Designing a minibinder for a cyanobacterial BON domain

The starting design is a 70-residue minibinder that lays two helices and a short strand against a BON domain-containing protein from Cyanobacteriota. All structures and binding outcomes here come from computation, with nothing measured.

Target sequence: MGWLQRLFGMEKPQNAEVNPTPQSIAQTPSTNAAPTATQSIPPERLGLSGEYDQSGLAKRVALAFDEDPQLDDVNTLWVAQTGSTVVLKGKVPSQEILNKMISVARSVNGTTDVDTNQATIG

Starting binder: EEISEEDIKQLYSLAEAFEDEDPEIRRRAEYLKRLLREGGSASEILRALEAFIDLLNKKGIYVDPALKRG

The two are predicted to dock like this:
């Protein structure tokens, strides 16, 4: 377990989930009877514990990789997101592993596309 | 807490993965890489990393490592 994993919060929170239930949704009517933006969390901003997280999709994809025994050995790849597009950057051991990562990333709630143009086999 | 060799390698790979995004990101990536090469303190590296990640976030790029769990 490395210092970097501690910094990025990958020392799994006790309730970390790939697809958690949103945590902080206000469901009561607002003062002006208009729903607020806090009423729902966009799927790509849903964090590991159901909180709002601007990098929530990337974190949940990284968790899904960590939970897959074929993928948890990869440590030279970075998971990024732009909006709801997951971007894989870095080195992957084989095309087979990359194909699996694409499949896993697409299965995470909130992913609309996976960009692997900057992922290399190495 | 000290930064492991594996963490240094991963942080260096982060900087290299994103340094071509734009000149501002490249400049911060170069600074982070210099600290990692020269053995900067953990707190200096943390601050450089946080500034680098914050810059990526401001440009709409959110990043997390694809990590091994042992």
């Amino acid at each position: 377990m490395g210092w970097l994993q501690r910094l990025f919060g990958m020392e799994k929170p006790q309730n970390a989930e790939v697809n958690p239930t949103p945590q902080s949704i206000a469901q009561t009517p607002s003062t002006n009877a208009a729903p607020t933006a806090t009423q729902s969390i966009p799927p790509e901003r849903l964090g590991l514990s159901g909180e709002y997280d601007q990098s929530g999709l990337a974190k949940r994809v990284a968790l899904a990789f960590d939970e897959d025994p074929q993928l948890d050995d990869v440590n030279t790849l970075w998971v990024a997101q732009t909006g709801s597009t997951v971007v894989l950057k870095g080195k992957v051991p084989s095309q087979e592993i990359l194909n699996k990562m694409i499949s896993v990333a697409r299965s995470v709630n909130g992913t609309t596309d996976v960009d692997t143009n900057q992922a290399t086999i190495g | 807490e000290e930064i492991s060799e594996e963490d240094i390698k991963q942080l260096y790979s982060l900087a290299e993965a994103f340094e071509d995004e734009d000149p501002e990101i490249r400049r911060r990536a170069e600074y982070l890489k210099r600290l990692l090469r020269e053995g900067g303190s953990a707190s200096e590296i943390l601050r450089a990393l946080e500034a680098f990640i914050d810059l990526l976030n401001k440009k709409g790029i959110y990043v997390d490592p694809a990590l091994k769990r042992g």

The binder's first and third helices gather around the target's Trp3, Leu4, Leu7 and Phe8, and the first also reaches target Trp78 and Lys89. The binder's strand and following loop pair backbone to backbone with target Leu77, Val79 and Gln81. Each step mutates the parent sequence, meaning the best binder so far.

Would we expect D64V with L67K to bind less well than the parent sequence? No, we would expect better binding, and both mutations are carried forward. On the binder's strand, Val64 keeps aspartate's backbone bond to target Val79 and adds packing against Met10 and Ala58. Valine suits strands and greasy neighbors. In the loop, Lys67 trades leucine's contacts with target Gln5 and Met10 for the acidic Asp72. Either change could explain the gain.

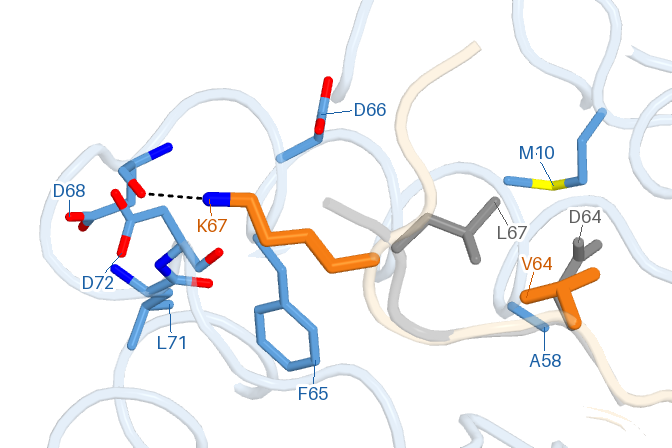
D64V and L67K near target Met10, Ala58 and Asp72, with old side chains gray, new ones orange and target residues blue. Throughout, dashed lines are the polar contacts of just the one model drawn; the discussion ignores those that don't recur across predictions.

Would ordering E2K, K67R and K68E give us a better binder? No, an equivalent one is predicted, so the parent sequence stays. Binder Arg67 forms a salt bridge with target Asp72, Glu68 leans on target Gln5, and position 2 still only grazes the target. An attractive new charge pair need not bring a net gain.

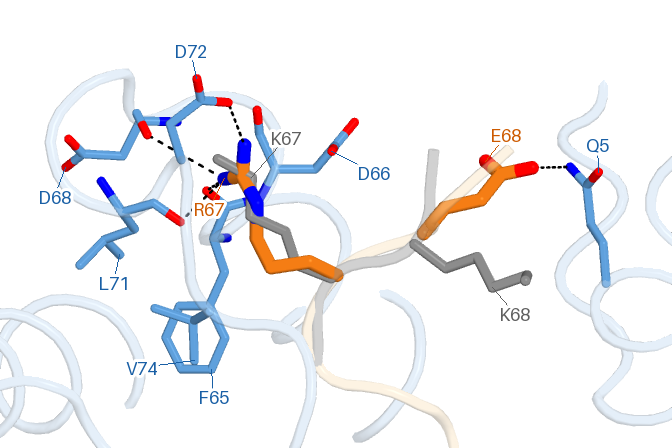
K67R and K68E near target Gln5, Asp72 and Val74.

Does the variant with L14K, F18Q and R69Q bind more tightly in the model? No, far less tightly, and it cannot be placed reliably on the target. In the parent sequence, Leu14 rests on target Phe8 and Trp78, and Phe18 on Ala80 and Lys89, while Arg69 hardly participates. Putting polar groups into that hydrophobic helix face is the likely cause.

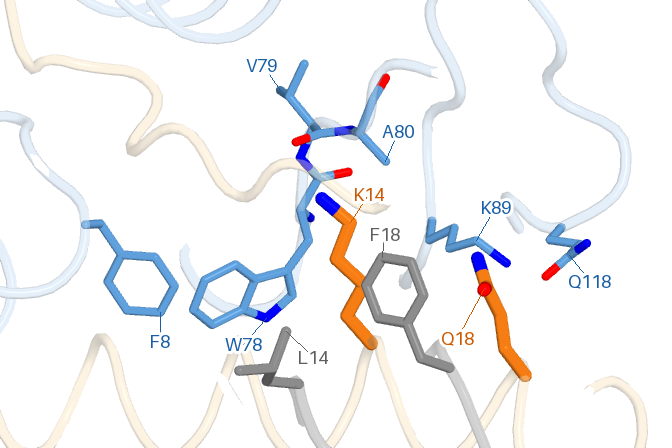
L14K and F18Q, laid onto the earlier design's pose, near target Phe8, Trp78, Ala80 and Lys89.

Do I3E, Y62E and K68Y leave predicted binding increased, decreased or unchanged? Essentially unchanged, and they are set aside. Binder Glu3 gives up isoleucine's contact with target Trp3, while Glu62 preserves tyrosine's packing and backbone bond to target Gln81. Tyr68 nestles among target Met10, Leu48, Ala62 and Leu63. Gains and losses may cancel.

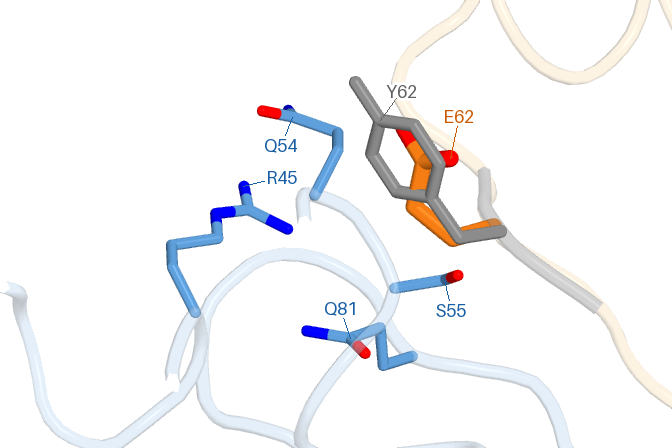
Y62E near target Gln54, Ser55 and Gln81.

Are D7E, L49Q and Y62K harmful or helpful to the modelled complex? Harmful. Binder Lys62 retains only target Ser55, losing Gln54 and the backbone bond to Gln81, which probably loosens the strand. Gln49 brings a polar amide against the target's greasy Leu7, and Glu7 keeps its hydrogen bond to target Trp3 but leaves Leu4.

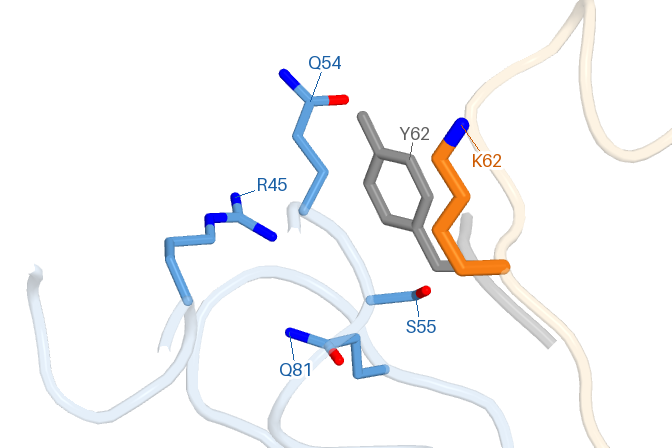
Y62K near target Gln54, Ser55 and Gln81.

Do E1S and A17L strengthen the binder's predicted hold? Yes, and both enter the parent sequence. Position 1 has no lasting target contact either way. In the first helix, Leu17 keeps alanine's interactions with target Lys89, reaches Gly90 and adds a backbone hydrogen bond to Gln118. The larger side chain plausibly fills space at the interface's edge.

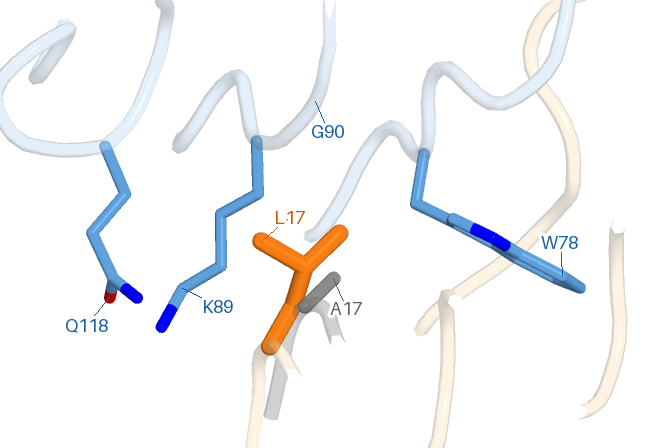
A17L near target Lys89, Gly90 and Gln118.

Should we anticipate weaker binding from L11Y with E50W? Yes, weaker binding is anticipated. Binder Trp50 gains packing on target Leu7 and Phe8, but Tyr11 abandons leucine's place against Trp3 and Leu4. Binder Ile3 loses Trp3 as well, suggesting that the added bulk displaces the target's first helix.

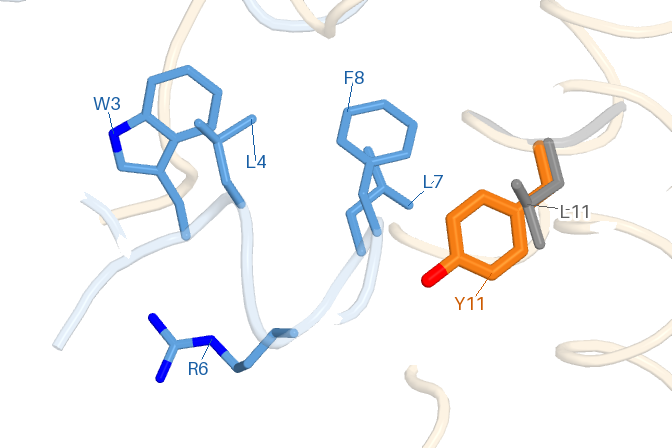
L11Y near target Trp3, Leu4 and Arg6.

Would S13I, L46E and V63I be an upgrade worth ordering? No, the prediction is a worse binder. Binder Ile13 picks up target Thr76, and Ile63 meets the same Trp78 and Ala80 as valine did. Glu46, in the third helix, loses target Trp3 and sets an acid beside Leu7, a plausible cost. Binder Leu17 also loses its backbone hydrogen bonds.

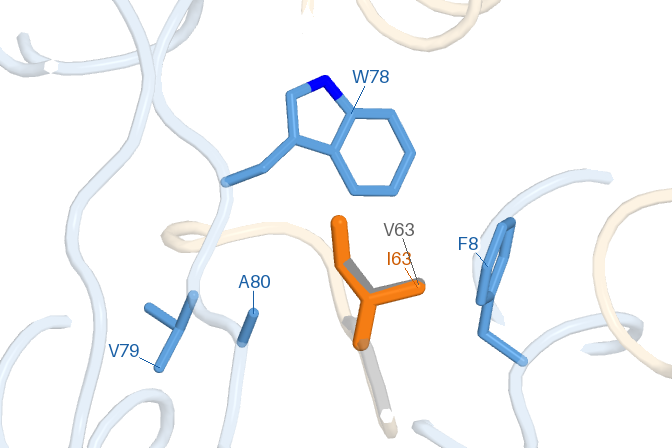
V63I near target Trp78 and Ala80.

Do V64A and G70L make for tighter computed binding? No, it is looser. Binder Ala64 keeps the backbone bond to target Val79 but no longer reaches Lys59, and the terminal Leu70 merely brushes target Gln5. Alanine's smaller size and lower preference for strands may both matter.

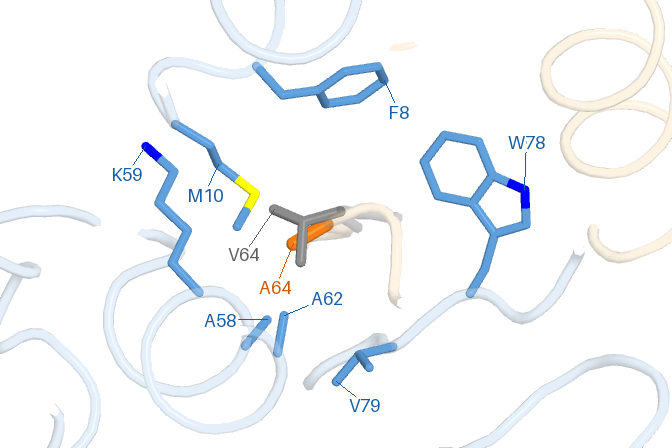
V64A near target Met10, Ala58, Lys59 and Val79.

Which way do L14F, L46R and A66P move predicted binding? It increases, and all three are kept. Binder Phe14 offers an aromatic ring to leucine's old partners, target Phe8 and Trp78. Arg46 stays on target Trp3, a ring that can favor a positive neighbor, but leaves Leu7. Pro66 cannot donate alanine's backbone hydrogen bond to target Leu77, yet packs on Asn75, Leu77 and Trp78 and may stiffen the loop. The credit cannot be divided.

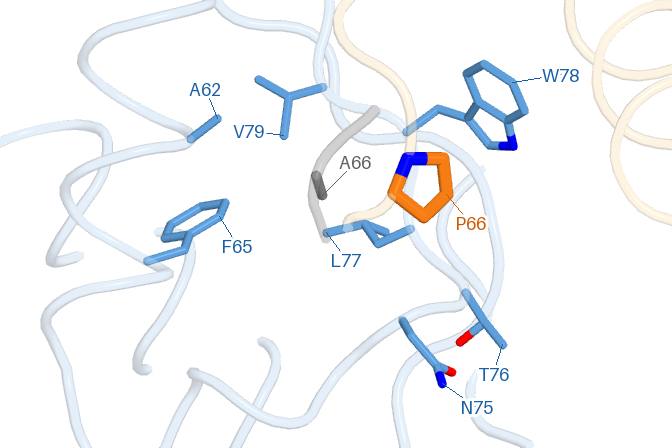
A66P near target Asn75, Leu77 and Trp78.

Do L11S, R46M and G60M help or harm the predicted complex? They harm it. Binder Met46 touches both target Trp3 and Leu7, while Met60, like glycine, only skims the target. Ser11 largely loses leucine's packing on target Leu4, so a small polar residue there may leave a hydrophobic gap.

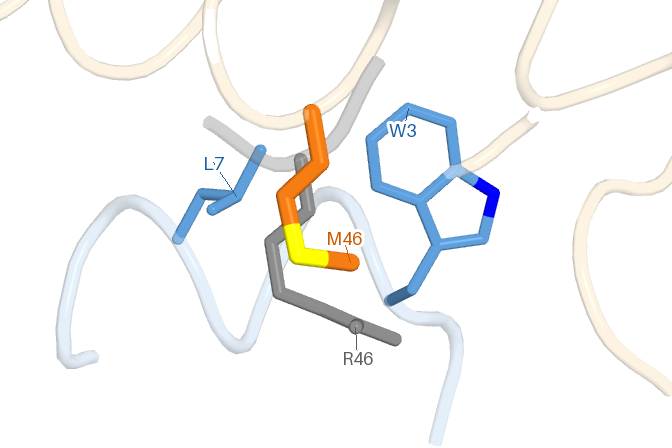
R46M near target Trp3 and Leu7.

Is the modelled grip stronger with E2P, E50G and R69P? Yes, and this variant becomes the parent sequence. Binder Pro69 settles against target Asn75, which arginine only brushed. Position 2 remains clear of the target, and Gly50 gives up contact with Leu7. The contacts explain little, though the prolines might steady the chain ends.

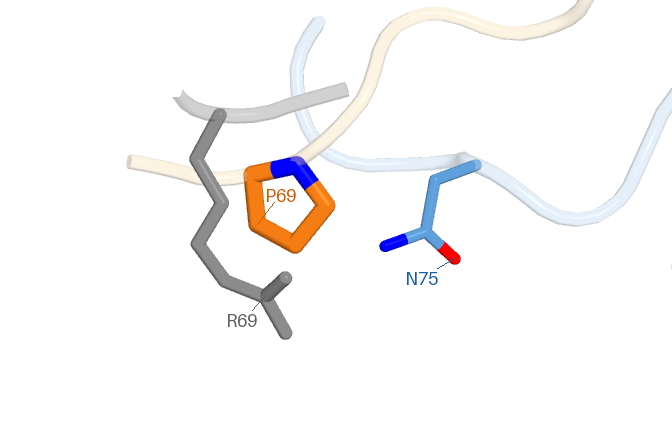
R69P near target Asn75.

Would one expect L17A, I53F and P65Y to weaken binding? Yes, much weaker binding is expected. Binder Ala17 loses target Gly90 and Gln118, and Phe53 keeps target Phe8 but loses Leu7. Just past the strand, Pro65 had bridged target Phe8 and Trp78, whereas tyrosine holds only Trp78. All three thin the interface.

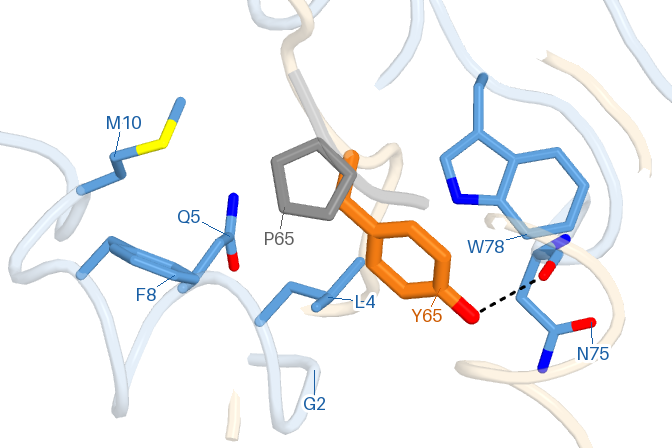
P65Y near target Phe8 and Trp78.

Would ordering F14H, R46I and K68A get us a better binder? No, a worse one is predicted. Binder His14 still meets target Phe8 and Trp78, but its more polar ring probably suits them less. Ile46 swaps target Trp3 for Leu7, and Ala68 drops what was only a faint contact.

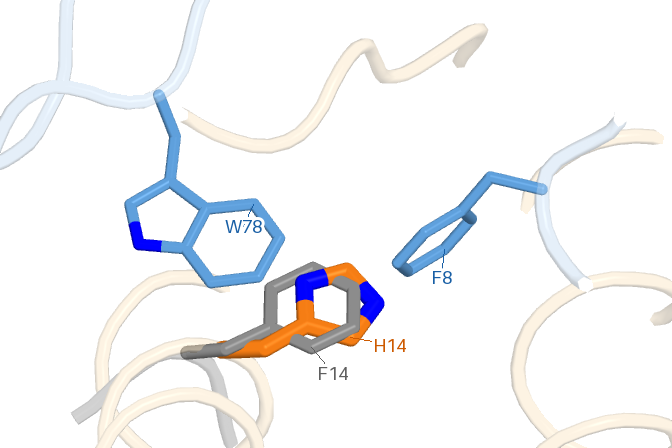
F14H near target Phe8 and Trp78.

Is the variant with E6W, D22G and I53M predicted to bind more tightly? Yes, more tightly, and all three carry forward. In the first helix, Trp6 reaches target Leu4, where glutamate made no steady contact. Met53 keeps target Phe8 while releasing Leu7, and position 22 stays off the interface. Binder Leu49 also gains Phe8, so fuller coverage of the target's greasy helix may be responsible.

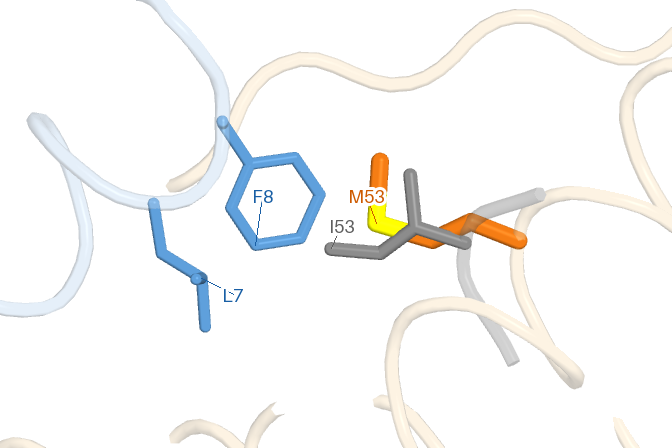
I53M near target Leu7 and Phe8.

With L11I, K68Y and P69F, does computed binding rise, fall or hold? It falls sharply. Binder Ile11 keeps target Trp3 and Leu4, but the tail moves: Tyr68 goes to target Met10, Lys59 and Ala62, and Phe69 leaves Asn75 for Ala62. Binder Lys67 loses its packing on target Asp66, and Trp6 loses Leu4. Tyr68 appeared earlier without net harm, so the combination or the other mutations may be at fault.

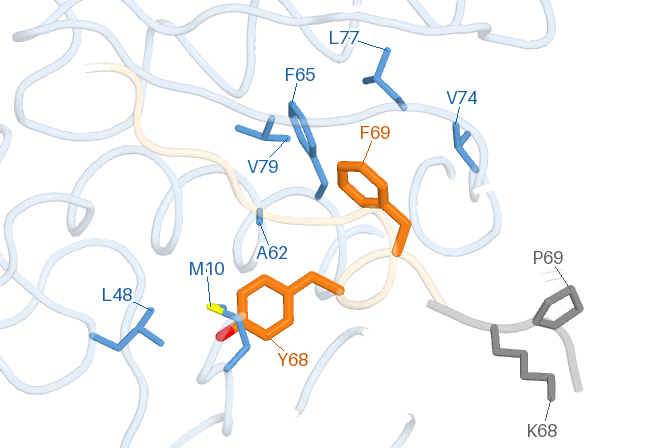
P69F and K68Y near target Met10, Leu48 and Ala62, with the old binder laid onto the new pose.

Are I3P and E19Q helpful or harmful in the model? Neither; they are roughly neutral and are not adopted. Binder Pro3 rests on target Trp3 as isoleucine did, and position 19 has no steady contact before or after.

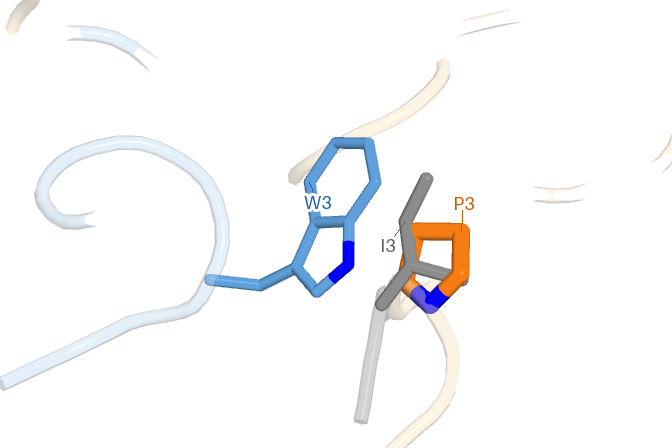
I3P near target Trp3.

Do D7V, Y62S and P65Y strengthen predicted binding? No, it gets far weaker. Binder Val7 loses aspartate's contact with target Trp3, and Ser62 keeps the backbone bond to Gln81 but loses Gln54. Binder Pro65 had nestled among target Leu4, Gln5, Phe8, Met10 and Trp78, and tyrosine again retains only Trp78. Two large drops sharing P65Y make it a strong suspect, though it is never tested alone.

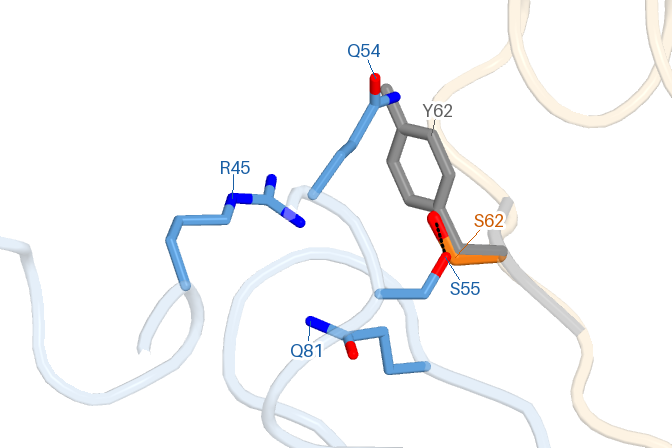
Y62S near target Gln54, Ser55 and Gln81.

The best design overall comes from the step introducing E6W, D22G and I53M, and is predicted to bind far better than the start.

Final binder: SPISEWDIKQLYSFAELFEDEGPEIRRRAEYLKRLLREGGSASEIRRALGAFMDLLNKKGIYVVPPKKPG

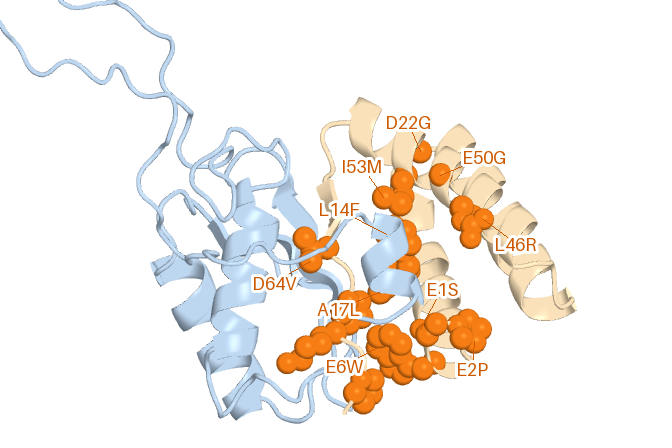
The whole final complex, with the target pale blue, the binder pale orange and side chains that differ from the start as orange spheres.

What, then, does this target want? The predictions favor hydrophobic cover for its Trp3, Leu4, Leu7 and Phe8, supplied by binder Trp6, Leu11, Leu49 and Met53, with the long Arg46 alongside. They favor binder Phe14 between target Phe8 and Trp78, and Leu17 and Phe18 beside target Lys89, which pairs with binder Glu21. The binder's strand does best with backbone bonds to target Val79 and Gln81, a residue at 62 that also reaches target Gln54, and valine at 64. Beyond it, the favored loop has compact prolines at 65, 66 and 69, and Lys67 near the target's acidic Asp66 and Asp72.

With the caution that mutations always come in groups, the predictions argue against polar residues at binder positions 14, 18 and 49, replacing Leu11, shrinking Val64 and putting tyrosine in place of Pro65. Extra contacts from bulky residues are no assurance of better predicted binding when established ones are lost.